Target, acetaldehyde dehydrogenase from Betaproteobacteria: MVERVIPTPAAQALIDTLKKRHGPDLMFYQSHGCCDGSTPMCLKVGEMPLTPQDVRMGELAGVPFYAARAQYEYLQGGQVIIDAKPGGLGTFSLEDGENMHFAGTQRLWTDAESAWLQAHPLPGF

Starting binder, a nanobody: QLQLVESGGGLVQAGGSMRLSCAASRNIAGLAVGWHRQAPGKQRELVAKISNSVLDYADSVKGRFTISRDNTKNTVYLQMNSLKVEDTAVYYCAAALRPFNLMYWGQGTQVTVSS

Predicted structure:
């Protein structure tokens, strides 16, 4: 019912472009960074093996979105909204080849959403 | 800290070949490694990367460039064949600790392709 991660229309469009260029087997990964708004990486499946400490938070345009456990715990207070903006950041992320970058923000859960999430925790939480 | 030092750049005629090398100061096994380039007046762009066992190339270099690495020598290579004037740029070696998105950069080496 409640989605922990969602894309903006701009992010949806960029993800569709990446699927056309690189094929459908993509993944997002949000590392635990030092700052809020860390950019998630978009990678081909296989580029970064997942560990038991990685959490599947949901999906963006059908592409699974993972986070390190510590980052998921940090992000639990709100919905993660992934936007797409012009300009590459000089990374190994796939959207860099499109001269674009993803950017994450959060909005606080409503009381109803928070109650639902507490009743439906992710596995292992 | 990780230091990356490029070598092998220079002047080459169109249609020629060149191999770039990037010596790392530490073990690079388990890192994503690759090459970016920046032509005059353009933004830096990814040329090629190795991430785990997955290779990725810019469309403009597919079939002409080959990235490889030798983990015993902590060295990354870029073999550039069938060079075009459009390949003229400063080429930067890069490495990233996964999953942190932290990039380490070399100083860059100039590649100039003359017609």
């Amino acid at each position: 019912m409640v989605e922990r991660v969602i894309p903006t229309p701009a992010a949806q469009a960029l993800i569709d472009t990446l699927k056309k260029r690189h094929g459908p087997d993509l993944m997002f990964y949000q590392s635990h960074g030092c700052c809020d708004g860390s950019t998630p990486m978009c990678l081909k499946v296989g580029e970064m093996p997942l560990t038991p400490q990685d959490v599947r938070m949901g999906e963006l345009a059908g592409v699974p979105f993972y986070a390190a456990r510590a980052q998921y715990e940090y992000l639990q207070g709100g919905q993660v909204i992934i936007d797409a903006k012009p300009g590459g950041l000089g990374t190994f992320s796939l959207e860099d080849g499109e001269n674009m970058h993803f950017a994450g923000t959060q909005r606080l859960w409503t009381d109803a959403e928070s109650a639902w999430l507490q009743a439906h925790p992710l596995p292992g939480f | 800290q990780l230091q990356l030092v490029e070598s092998g750049g220079g002047l080459v005629q169109a249609g020629g070949s060149m191999r770039l090398s990037c010596a790392a100061s530490r073990n690079i096994a388990g890192l994503a490694v690759g090459w970016h380039r920046q032509a005059p007046g353009k933004q830096r762009e990814l040329v090629a990367k190795i991430s785990n066992s997955v290779l990725d190339y810019a469309d403009s270099v597919k079939g002409r460039f080959t990235i490889s690495r030798d983990n015993t020598k902590n060295t990354v290579y870029l073999q550039m064949n069938s060079l075009k004037v459009e390949d003229t740029a400063v080429y930067y070696c890069a490495a990233a600790l996964r999953p942190f998105n932290l990039m380490y950069w070399g100083q860059g080496t100039q590649v100039t392709v003359s017609s």

The site consists largely of target loops, including G90 to S93 and V45 to P49, with M41, L43 and K44 on strands. Numbering is sequential along each chain. All structures and binding outcomes are computed, and none is measured experimentally.

## Mutant 1

Q: Is the variant with K to D at position 49 a poorer binder than the starting design?

A: Yes, it is predicted to be far poorer. In CDR2, K49 forms a salt bridge with target E47 and hydrogen-bonds to the backbone of target F92. Aspartate yields no reliable pose, plausibly because its negative charge repels E47.

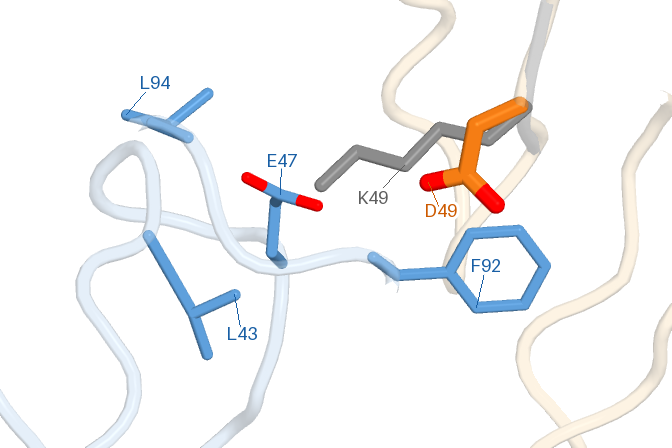
K (gray) to D (orange) at position 49, overlaid on the earlier pose, with target E47 and F92 (blue). Here and below, any dashes link polar atoms that lie close in one sampled model; the text follows the consensus of the predictions, so the two can differ.

## Mutant 2

Q: Is G to R at position 34 likely to make the binder stickier?

A: No, it is expected to be much less sticky. G34 in CDR1 just grazes target F92, and the mutant cannot be placed confidently. There is probably no room for arginine.

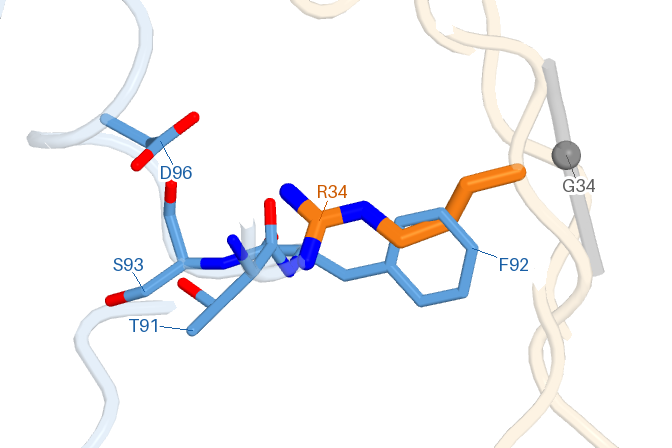
G to R at position 34, overlaid on the earlier pose near target F92.

## Mutant 3

Q: Is it true that V to H at position 54 would leave binding unaffected?

A: No, predicted binding drops. V54 in CDR2 rests against target K44, G46 and E47. Histidine gains a hydrogen bond to the target V45 backbone, but binder D56 loses its salt bridge to K44, which may outweigh the gains.

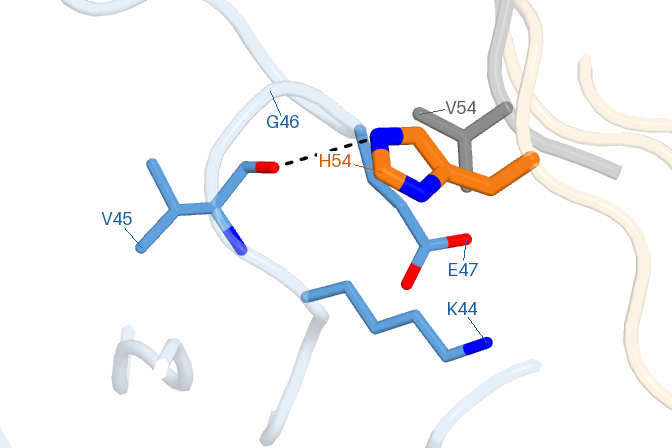
V to H at position 54, with target K44 to E47.

## Mutant 4

Q: Does N to G at position 101 improve, impair or maintain binding?

A: It impairs predicted binding. N101 in CDR3 leans on target M41, whereas glycine keeps no steady contact and may also loosen the loop.

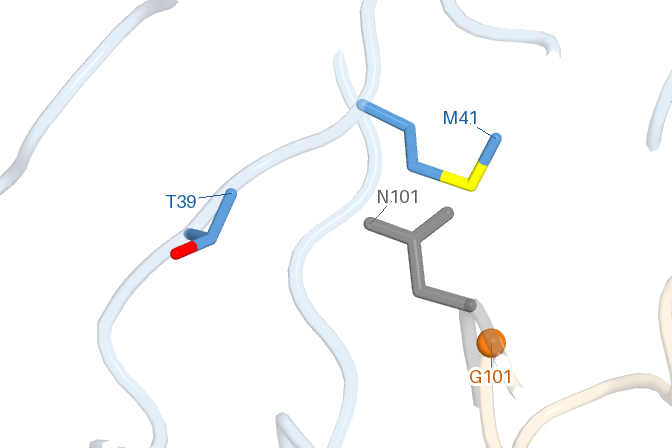
N to G at position 101, with target T39 and M41.

## Mutant 5

Q: Is A to F at position 96 predicted to strengthen or weaken binding?

A: It is predicted to weaken it greatly. A96 in CDR3 sits against target F92, and phenylalanine leaves no dependable pose. A large, wholly nonpolar ring seems to fit badly here.

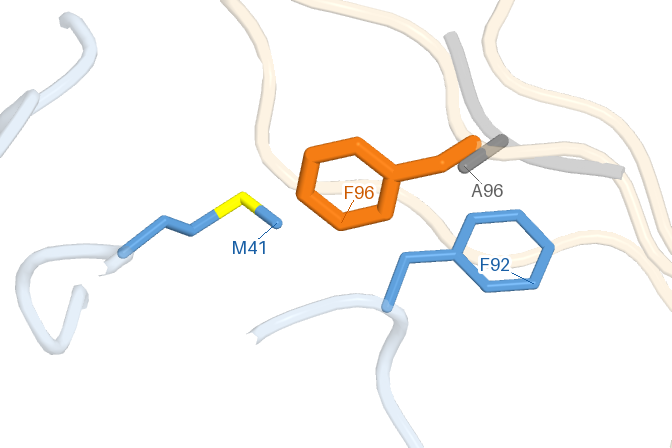
A to F at position 96, with target M41 and F92.

## Mutant 6

Q: Does S to Y at position 51 give a poorer binder than the running best?

A: Yes, a far poorer one by prediction. S51 in CDR2 touches and hydrogen-bonds to target E47. Tyrosine instead spreads across target E47, M48 and P49, while binder N52 loses its hydrogen bond to target G46. The bulk probably displaces the loop.

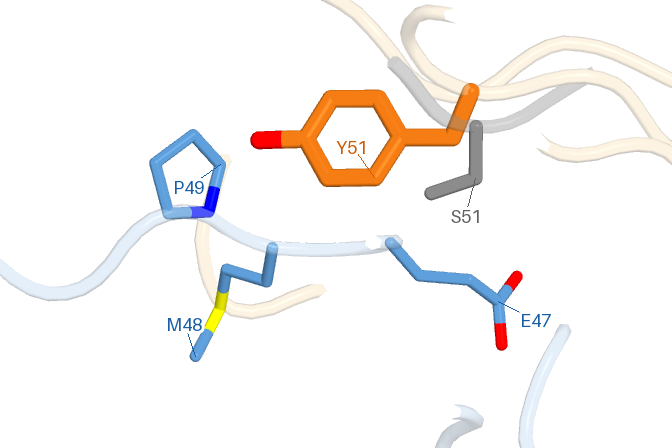
S to Y at position 51, with target E47, M48 and P49.

## Mutant 7

Q: Is R to T at position 98 likely to make the binder stickier?

A: No, it is modelled as less sticky. R98 in CDR3 brushes target E47, M48 and P49, while threonine settles on M48. These contacts do not clearly explain the drop, though shorter reach may matter.

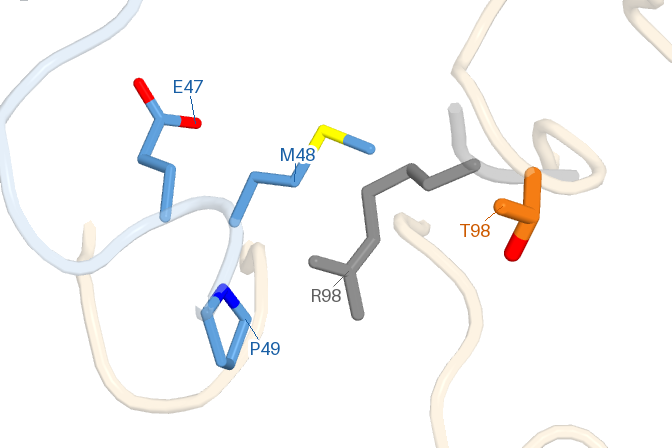
R to T at position 98, with target E47, M48 and P49.

## Mutant 8

Q: Would G to N at position 34 leave binding unaffected?

A: No, computed binding falls sharply. Asparagine is much smaller than arginine, yet it too gives no reliable pose. Glycine's light touch on target F92 may reflect space that the ring needs.

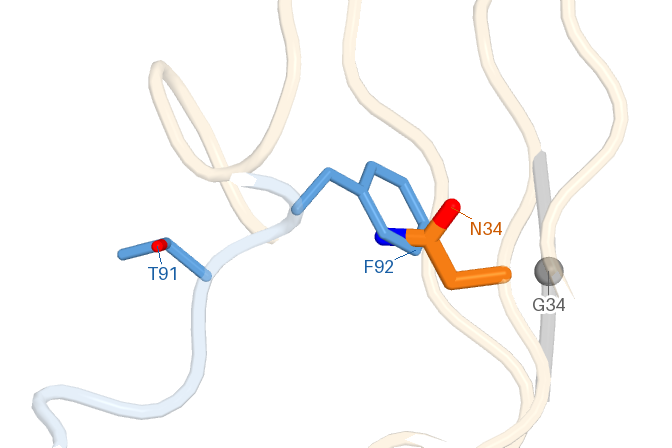
G to N at position 34, overlaid on the earlier pose near target T91 and F92.

## Mutant 9

Q: Does S to A at position 51 improve, impair or maintain binding?

A: It improves predicted binding, and this mutant becomes the running best. Alanine gives up serine's hydrogen bonds but stays against target E47, and binder R98 now reaches target M41. Small size apparently matters more here than hydrogen bonding.

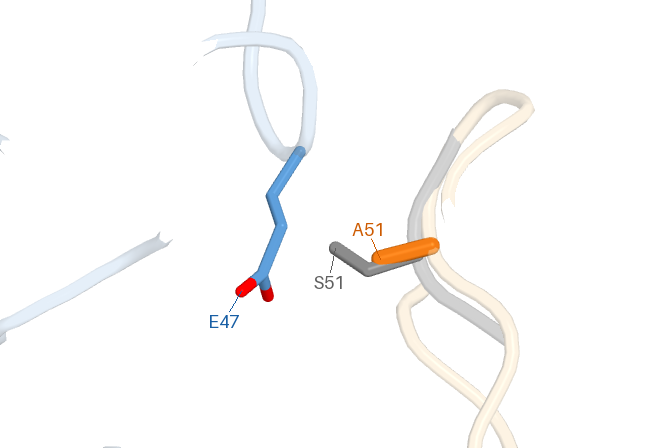
S to A at position 51, with target E47.

## Mutant 10

Q: Is N to S at position 101 predicted to strengthen or weaken binding?

A: It is predicted to weaken it. N101 now lies against target M41 and T91, whereas serine only skims target S31 and M41. Like glycine, it seems too short to fill the space.

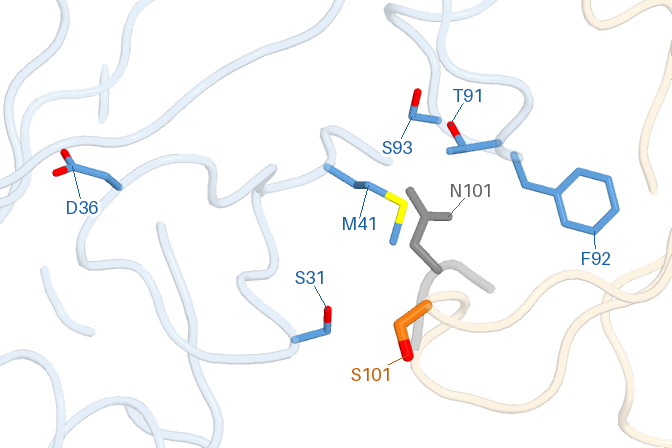
N to S at position 101, with target S31, M41 and T91.

## Mutant 11

Q: Does V to I at position 54 give a poorer binder than the running best?

A: No, it is predicted to be roughly equivalent, and valine stays. Both branched side chains meet target K44, G46 and E47, so the extra carbon appears to add little.

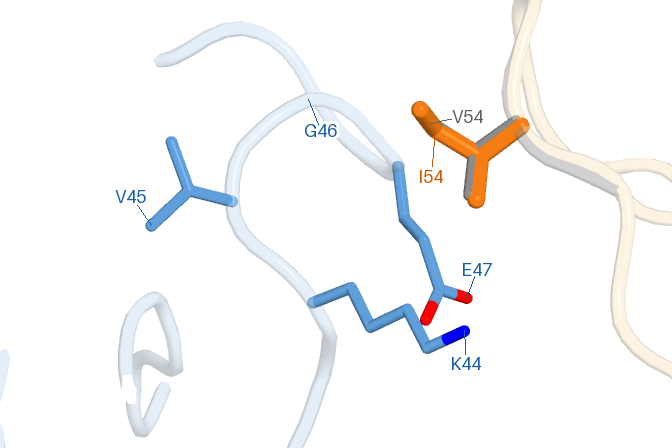
V to I at position 54, with target K44 to E47.

## Mutant 12

Q: Is A to H at position 96 likely to make the binder stickier?

A: Yes, it is predicted to be stickier, and H96 joins A51 in the running best. Histidine keeps alanine's contact with target F92, adds target T91 and hydrogen-bonds to the F92 backbone. Binder R98 and P99 also gain hydrogen bonds to the target backbone at F92 and H32, respectively. A smaller ring with polar nitrogens may fit where phenylalanine cannot.

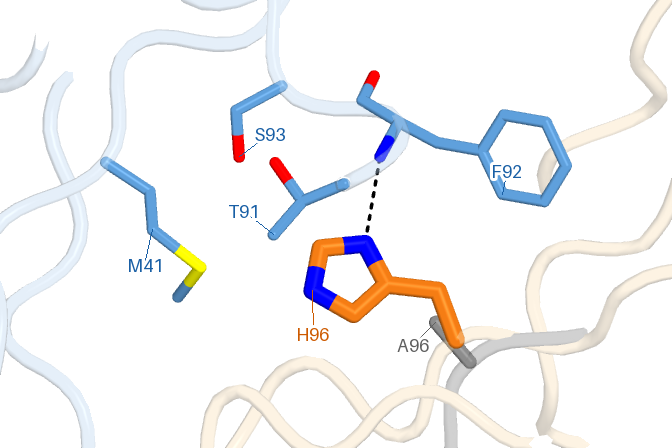
A to H at position 96, with target T91 and F92.

## Mutant 13

Q: Is it true that K to R at position 49 would leave binding unaffected?

A: No, predicted binding drops steeply. Arginine keeps lysine's salt bridge to target E47 and its contacts with target F92, so the contacts do not explain the loss. Positive charge alone seems insufficient.

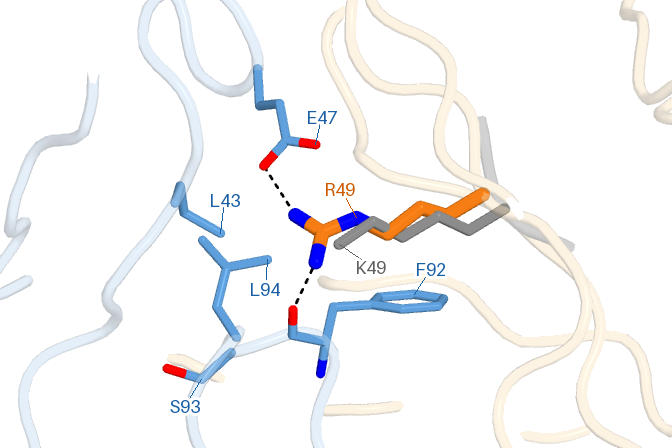
K to R at position 49, with target E47 and F92.

## Mutant 14

Q: With binder H96 in place, does V to I at position 54 improve, impair or maintain binding?

A: It severely impairs modelled binding. Isoleucine meets target G46 and E47 as valine does, but despite gains elsewhere, H96 loses its hold on target T91 and its hydrogen bond to target F92. A previously neutral substitution may now shift the whole binder.

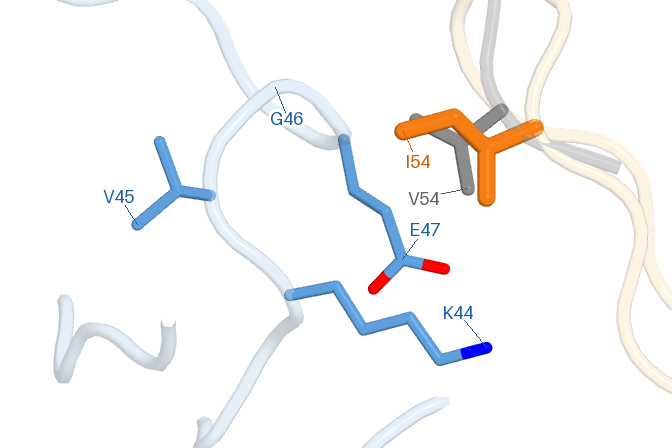
V to I at position 54, with target K44 to E47.

## Mutant 15

Q: Is N to R at position 52 predicted to strengthen or weaken binding?

A: It is predicted to weaken it greatly. N52 in CDR2 hydrogen-bonds to the target G46 backbone and nestles against target E47 and P49. Arginine gives no trustworthy pose, perhaps being too long for this snug arrangement.

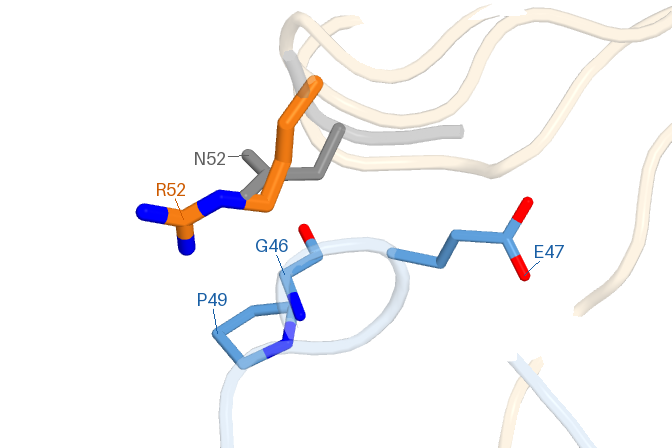
N to R at position 52, with target G46, E47 and P49.

## Mutant 16

Q: Does R to L at position 98 give a poorer binder than the running best?

A: No, predicted binding is about equal, and arginine stays. Leucine loses contact with target M41, the salt bridge to target E47 and the hydrogen bond to target F92. It still covers target L43 and M48, suggesting that nonpolar packing matters most here.

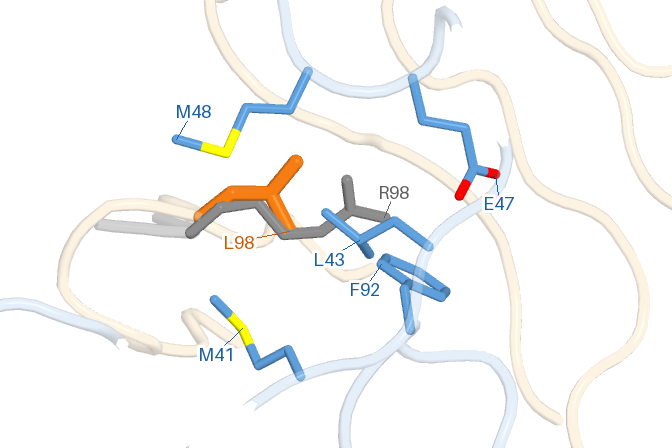
R to L at position 98, with target L43, E47 and M48.

## Mutant 17

Q: Is A to G at position 94 likely to make the binder stickier?

A: Yes, it is expected to be stickier, and G94 enters the running best. This CDR3 position goes from pressing on target F92 to grazing it, while binder framework residues H36 and W105 gain hydrogen bonds to the target backbone at T91 and G90, respectively. Removing a methyl group may let the target loop settle deeper.

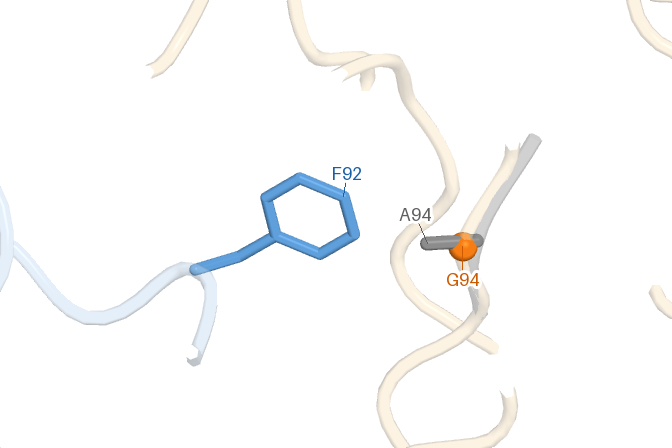
A to G at position 94, with target F92.

## Mutant 18

Q: Would G to R at position 94 leave binding unaffected?

A: No, computed binding falls heavily, so glycine stays. Arginine presses on target F92 and hydrogen-bonds to the target G90 backbone, but binder W105 loses both those contacts, and binder R98 loses its bond to F92. Arginine probably crowds its neighbours out.

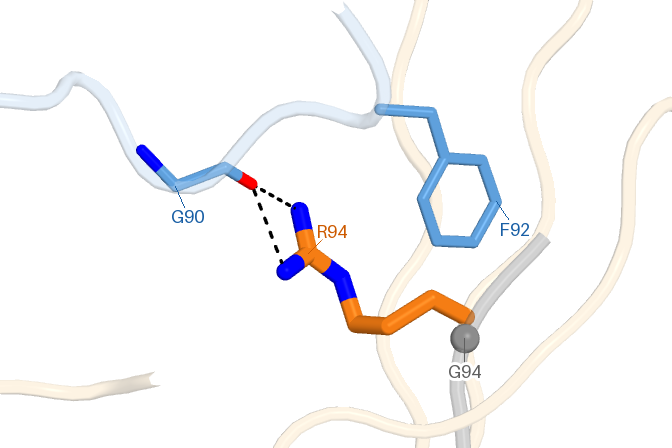
G to R at position 94, with target G90 and F92.

## What the target wants

The overall best carries S to A at position 51, A to H at position 96 and A to G at position 94. Its interface is confidently modelled, and it is predicted to bind far better than the start.

Final sequence: QLQLVESGGGLVQAGGSMRLSCAASRNIAGLAVGWHRQAPGKQRELVAKIANSVLDYADSVKGRFTISRDNTKNTVYLQMNSLKVEDTAVYYCGAHLRPFNLMYWGQGTQVTVSS

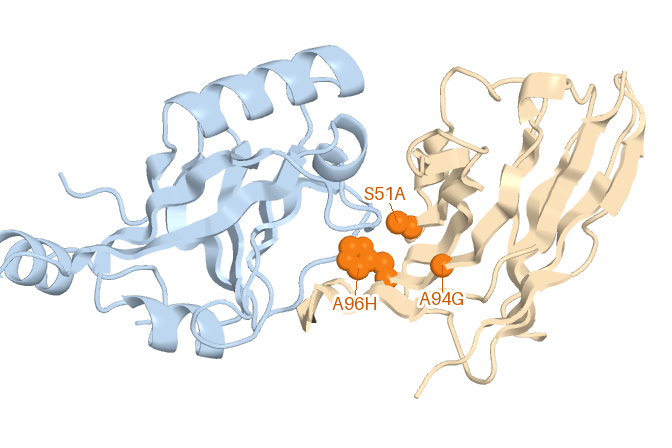
The final complex, with the target pale blue, the binder pale orange and the substituted side chains as orange spheres.

The predictions favor a binder that surrounds target F92 and hydrogen-bonds to its loop's backbone. Binder H36, K49, H96 and W105 do both, L46 and M103 add packing, and glycines at 34 and 94 appear to leave room. Around target E47, they favor lysine at binder position 49, a small alanine at 51, asparagine at 52 and valine at 54. Toward target M41, L43 and M48, they favor arginine or leucine at binder position 98 and asparagine at 101.

They disfavor added bulk at binder positions 34, 51, 52, 54 and 94, phenylalanine at 96, threonine at 98, shorter side chains at 101, and either aspartate or arginine at 49.